# Tuning a minibinder against holo-[acyl-carrier-protein] synthase, side chain by side chain

A phenylalanine sits partway along a β-strand of holo-[acyl-carrier-protein] synthase, flanked by alanines, with its ring available to an approaching protein. It marked the middle of the site for this 64-residue minibinder. Every structure and every change in binding described here came from computation, with nothing measured in a laboratory.

Target sequence: MRRLLSGQHAEAFMKRILTHAEQEIAEHRGKRMVEFVSGRFAAKEAVSKAFGCGIGSMMSFTDIEVLPDAKGRPVATLSDEAWERLQLPYGKQYDIHLSITHQTELAAAFAIVEQMGKTLPESEQ

Starting binder: MAFELDDDERRVKRALMEAIEETPPEAAPVVRRLARRLFRDWRRNRRRSRRVVVYGVLVRPGGL

The predicted pose of the binder on its target:
Amino acid sequence: MRRLLSGQHAEAFMKRILTHAEQEIAEHRGKRMVEFVSGRFAAKEAVSKAFGCGIGSMMSFTDIEVLPDAKGRPVATLSDEAWERLQLPYGKQYDIHLSITHQTELAAAFAIVEQMGKTLPESEQ
Amino acid sequence: MAFELDDDERRVKRALMEAIEETPPEAAPVVRRLARRLFRDWRRNRRRSRRVVVYGVLVRPGGL
Repeated sequence: MRRLLSGQHAEAFMKRILTHAEQEIAEHRGKRMVEFVSGRFAAKEAVSKAFGCGIGSMMSFTDIEVLPDAKGRPVATLSDEAWERLQLPYGKQYDIHLSITHQTELAAAFAIVEQMGKTLPESEQ
Repeated sequence: MAFELDDDERRVKRALMEAIEETPPEAAPVVRRLARRLFRDWRRNRRRSRRVVVYGVLVRPGGL
């Protein structure tokens, strides 16, 4: 039946979407694992598109890692390999802001990518 | 306070509104609240930046 194949497909999908650190978190979610994976899928799609490339050869799902900070808020980081492929003019000087919501029937995410450029000097000489 | 948005803030707000418009009607209230929360948090914590890009994504878990 499709449900049995969907179950096998769902686990393969999870491993395709999540980094190892994210998989460890997902494994502790029990019945809420689908919500977690869907939220990360939405988040990684949003981040990749905010960088201008989308998910593909420049940036895969596992090049984007979304882990909770001390307050439980999602923080997105990119792998060194993704930064290298992007060849952005300011290197890694980009901030990523992310908001995720996930409910039983819906996952949504928004990403803001800010180009910070160079650090401005604070002193007046 | 809406009178105090600068050009970058207006651009980000417009981009969020455009992303919301792509949302199915049944999800719009949830997505709008999410976007509003993100905008508020971003405004509070933003620093001067040269370029800002916004993107929103909606996923139905049962369809994956």

That phenylalanine is the target's F110. In the starting model, the binder's two helices gathered around it with L16, A19, V31, L34, A35 and L38. The binder's single strand ran beside the target's, making backbone hydrogen bonds to A107, A109, A111, V113 and Q115. Each design below was made from, and compared with, the parent sequence, meaning the best one found up to that point.

## V53D

V53D scored about level with the parent sequence, which stayed in place. In the binder's strand, V53 had rested against the target's A50 and hydrogen-bonded through its backbone to V113. Aspartate is a poor strand former and an unlikely partner for alanine, so a penalty would have been reasonable. The variant gave no reliable pose, and the contacts could not explain the tie.

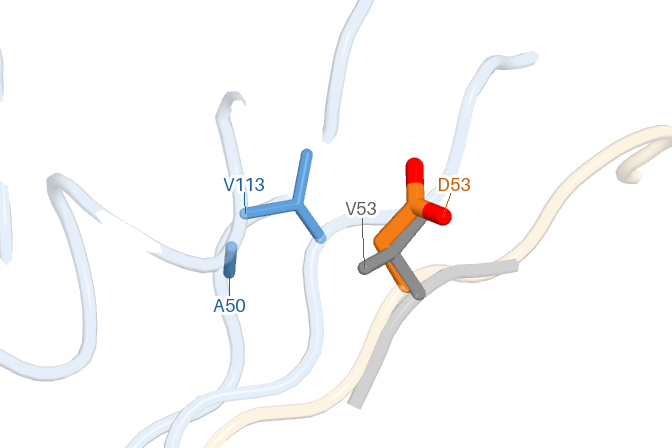
V53D beside the target's A50 and V113, with the old side chain in gray, the new one in orange and target residues in blue. Here and below, any dashes link polar atoms that lie close in one sampled model; the description keeps to bonds found in a majority of the models.

## V30F/P61K

With V30F/P61K, the modelled interaction got stronger. In the binder's second helix, V30 had touched only the target's L106, whereas the larger phenylalanine reached T101, H102, Q103 and A108. Just past the binder's strand, K61 kept proline's contacts with the target's S38, E105 and L106. It added a hydrogen bond to the backbone of Q103 and a backbone-to-backbone bond with E105.

Both changes made chemical sense: a ring covers more surface, and lysine has the backbone NH that proline lacks. Since they arrived together, neither could take sole credit. Both were carried forward in the new parent sequence.

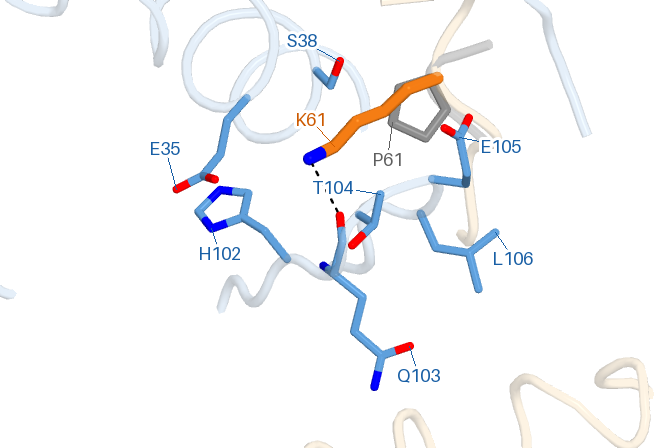
P61K among target residues including S38, Q103, E105 and L106.

## F30I

F30I brought a predicted loss and was dropped. Isoleucine is still hydrophobic, but it is shorter and branches near the backbone, so it probably could not span the target's T101, H102, Q103 and A108 as the ring had. This supported a role for the binder's F30, although the variant could not be placed with confidence.

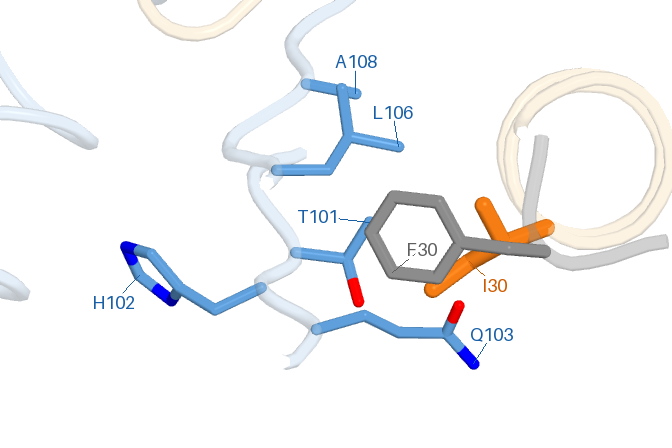
F30I with the target's T101, H102, Q103, L106 and A108.

## L58Q

The L58Q design scored below the parent sequence. From the binder's strand, L58 had lain against the target's M1, L106 and A108, all nonpolar. A glutamine amide would find few hydrogen-bonding partners among those side chains, a plausible cost that the uncertain model could not confirm.

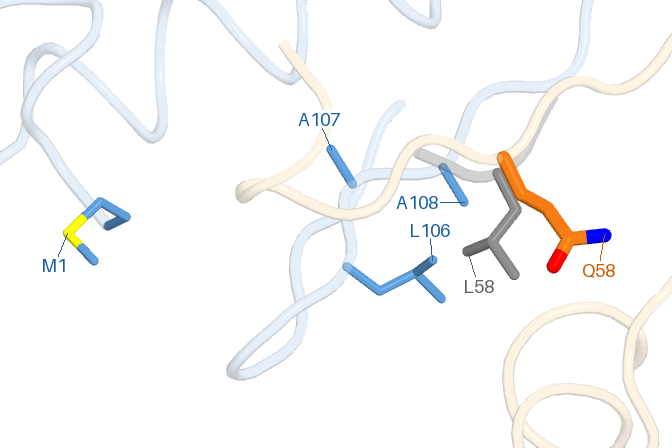
L58Q near the target's M1, L106, A107 and A108.

## A27L/R51H

Together, A27L/R51H weakened the modelled interaction. The binder's A27, in the second helix, had only grazed the target's L106, while R51, in the strand, had made a backbone hydrogen bond with Q115. Without a dependable structure or a test of either substitution alone, the loss could not be assigned. Both were discarded.

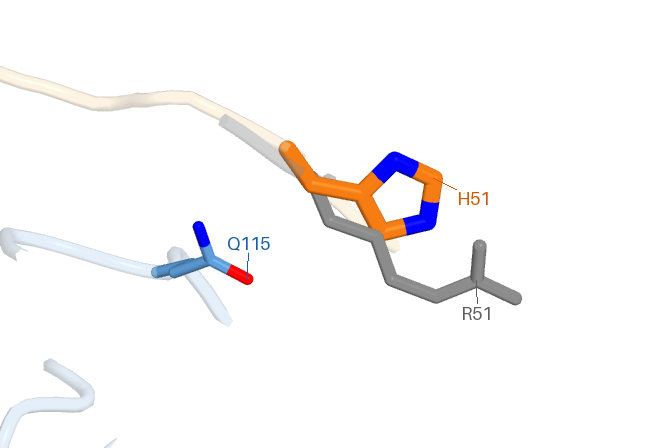
R51H next to the target's Q115.

## R51I

R51I produced a large predicted loss. Isoleucine could in principle make the same backbone bond to the target's Q115, so that contact did not explain the result, and no trustworthy pose emerged. Both designs that replaced the binder's R51 had fared worse, hinting that its long, charged side chain mattered in some less direct way.

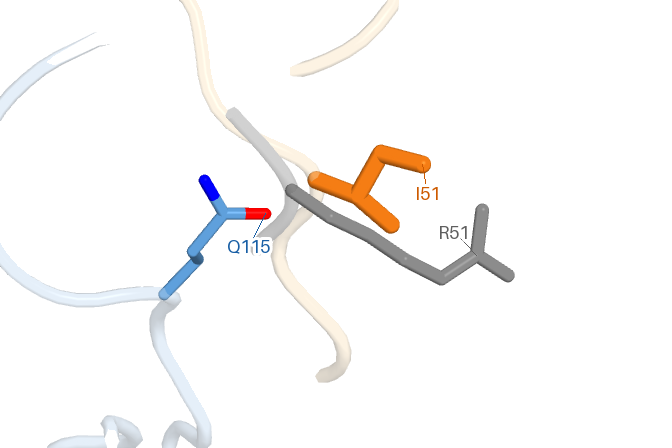
R51I alongside the target's Q115.

## V31P

V31P was far inferior by the score. The binder's V31 had been one of the second helix's contacts with the target's F110. Proline cannot donate a helical hydrogen bond and tends to kink a helix, so it may have disturbed neighbouring contacts too. That remained an inference, as the model did not settle on a binding arrangement.

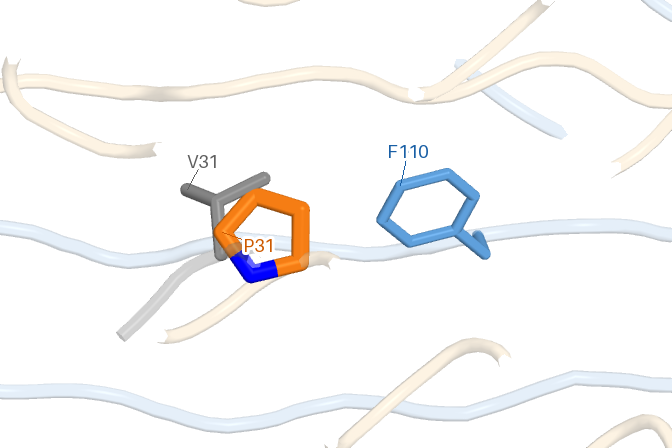
V31P and the target's F110.

## L58F

A predicted loss followed L58F, and leucine stayed. Phenylalanine preserved the nonpolar character facing the target's M1, L106 and A108, but changed the size and shape. Its pose was too uncertain to read. With glutamine also scoring lower, the binder's position 58 seemed to favor leucine's particular fit over hydrophobicity alone.

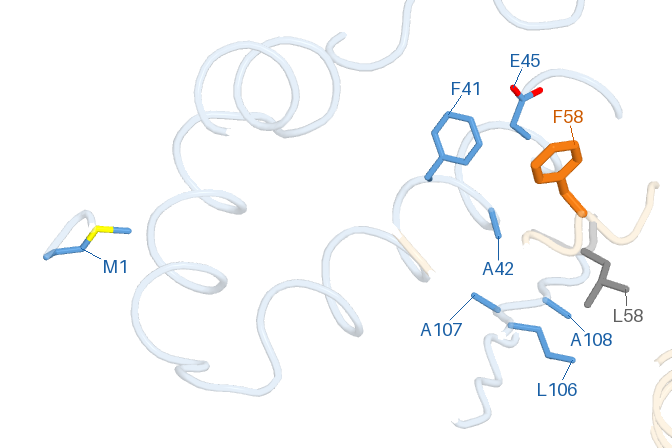
L58F with nearby target residues, including M1, L106, A107 and A108.

## V57S

V57S also came in below the parent sequence. The binder's V57 had paired its backbone with the target's A109 and pressed its side chain against A42, E45 and A46 on a target helix. Serine is smaller, more polar and less inclined to form a strand, so it probably served both roles less well. There was no reliable structure to check this against.

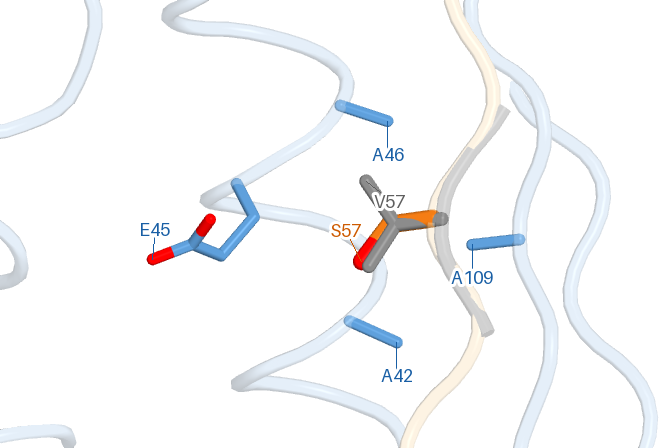
V57S facing the target's A42, E45, A46 and A109.

## L38A

L38A made the modelled interaction much stronger. In the binder's second helix, leucine had touched the target's S99, F110 and I112, while alanine kept only F110. Elsewhere, however, the binder's R37 gained a hydrogen bond to the backbone of the target's I100. The binder's F30 also reached A107, and its L64 met the target's F13.

One reading is that leucine had crowded the interface, and that alanine, small and comfortable in a helix, let the helix settle better. A residue with several contacts is not necessarily helping. L38A joined the parent sequence.

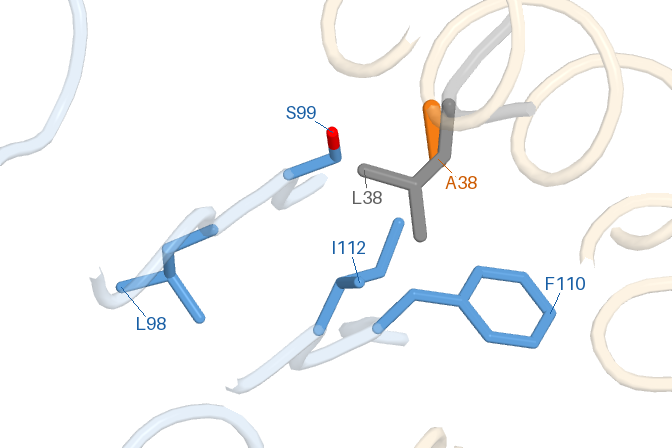
L38A opposite the target's L98, S99, F110 and I112.

## L58F/V59N

The strand pair L58F/V59N scored far below the parent sequence. F58 touched the target's L106, as leucine had. N59 kept the backbone bond to A107 and the contact with F41, and gained a hydrogen bond to E45, but lost valine's packing against A42 and A107. The binder's F30 also lost touch with the target's A108.

The new polar bond apparently did not repay the lost nonpolar packing. Still, L58F had already scored lower on an earlier parent sequence, so V59N could not take all the blame.

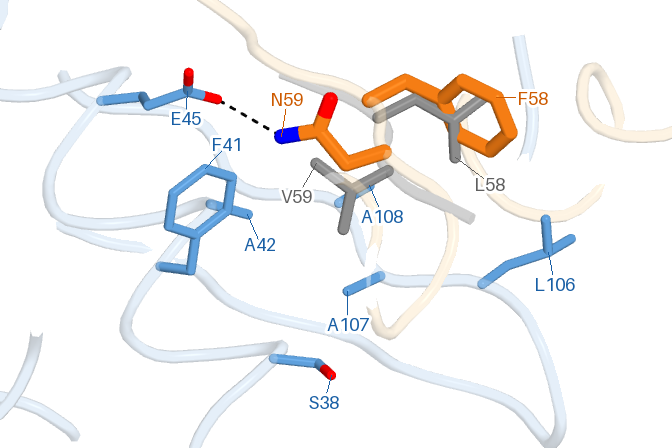
L58F/V59N with target residues including F41, A42, E45, L106 and A107.

## R47A

Under R47A, the modelled interaction got weaker. In the loop before the binder's strand, R47 had formed a salt bridge with the target's D95 and leaned on M116. Alanine kept the M116 contact and made a backbone hydrogen bond to E114, while the binder's R48 gained one with G117. Losing the charge pair was the likeliest cause of the drop, and arginine was retained.

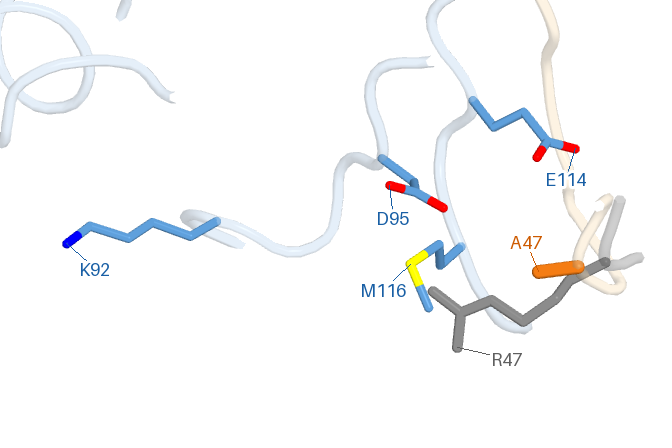
R47A near the target's K92, D95, E114 and M116.

## W42Y

W42Y was superior by the score and was carried forward. Late in the binder's second helix, tyrosine met the same target residues as tryptophan: H97, I112 and E114. The binder's V12 gained contact with I112, and R47 gained a backbone hydrogen bond to E114. Meanwhile, the binder's V52 lost the target's E114, and L64 lost S38 and F41.

The smaller ring may have let its neighbours fit better while still suiting this partly polar patch. With contacts both gained and lost, that explanation was tentative.

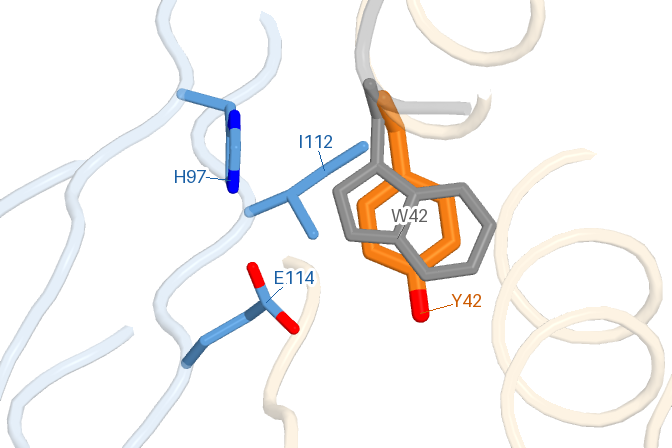
W42Y against the target's H97, I112 and E114.

## V57D/G62P

For V57D/G62P, the predicted loss was large. The binder's D57 kept the backbone bond to the target's A109 and formed a salt bridge with K49, but lost contact with A42 and placed a negative charge beside E45. In the binder's tail, G62 had brushed the target's R2 and E105, whereas proline made no consistent contact. Either the poorly placed charge or the stiffer tail could have contributed.

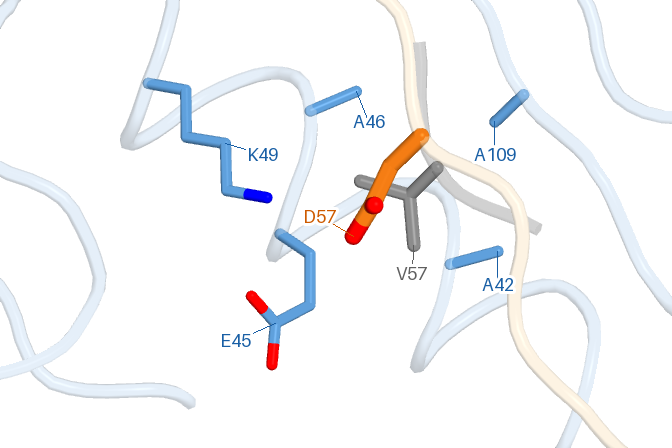
V57D among the target's A42, E45, A46, K49 and A109.

## S49A/V57D

S49A/V57D likewise fell far below the parent sequence. In the binder's loop, A49 still touched the target's E114 but lacked serine's hydrogen bond to it and its contact with M116. D57 again bridged to the target's K49, this time keeping A42 and losing A46. Two large losses now shared V57D, which cast suspicion on the aspartate without isolating it.

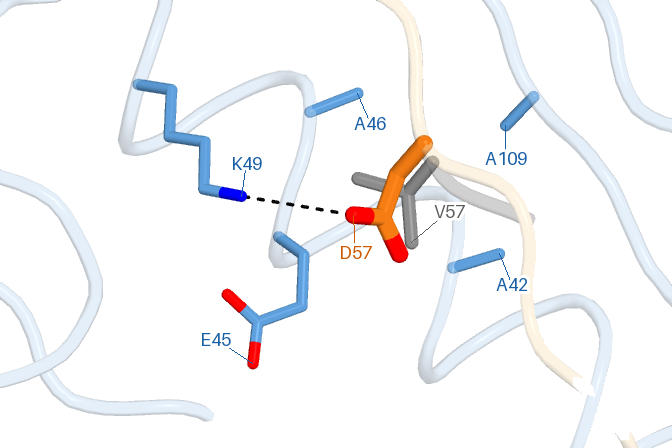
V57D with the target's A42, E45, A46, K49 and A109.

## S49A

Alone, S49A left the score essentially unchanged, and the parent sequence was kept. The hydrogen bond to the target's E114 and the contact with M116 disappeared again, evidently at little net cost.

That pointed to V57D as the main cause of the preceding loss. As with serine, a polar side chain at the binder's position 57 seemed a poor replacement for valine between two target alanines, even when it made a salt bridge.

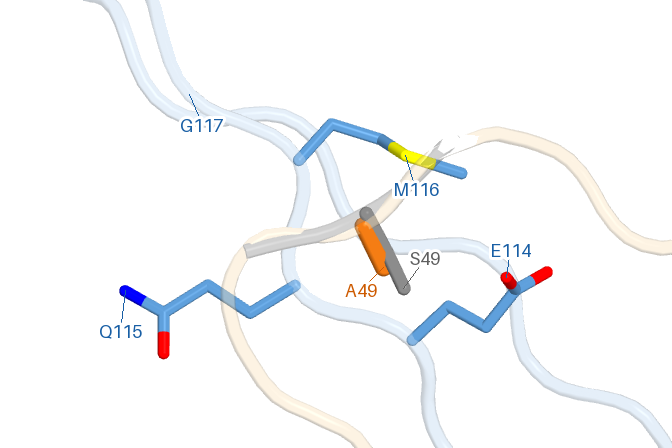
S49A beside the target's E114, Q115, M116 and G117.

## The resulting design

The best design carried V30F/L38A/W42Y/P61K. It scored far above the starting binder, and its interface was predicted with confidence.

Final binder: MAFELDDDERRVKRALMEAIEETPPEAAPFVRRLARRAFRDYRRNRRRSRRVVVYGVLVRKGGL

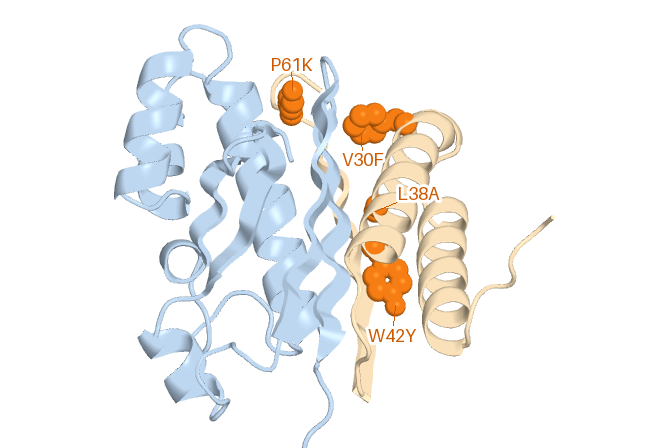
The whole final complex, with the target in pale blue, the binder in pale orange and side chains that differ from the start as orange spheres.

## What this target wants

The predictions favor a binder that pairs a strand with the target's A107 to Q115 and surrounds F110 with nonpolar helical side chains. Along the binder's strand, they favor valine at 57, leucine at 58 and arginine at 51, and less certainly valine at 59.

In the binder's second helix, size preferences depend on position: phenylalanine at 30 to cover the target's T101 to Q103, a small alanine at 38 against F110, and tyrosine at 42 beside H97 and I112. In the loops, the models favor arginine at 47 to meet the target's D95. Lysine at 61 bonded well near the target's E105, though it was introduced only alongside F30. The hydroxyl of the binder's S49 appeared dispensable.

The models argue against proline at the binder's position 31, extra bulk at 38 or 58, and polar side chains at 57 or 58. On this surface, a new salt bridge or hydrogen bond was not predicted to rescue a design that gave up close nonpolar packing along the strand.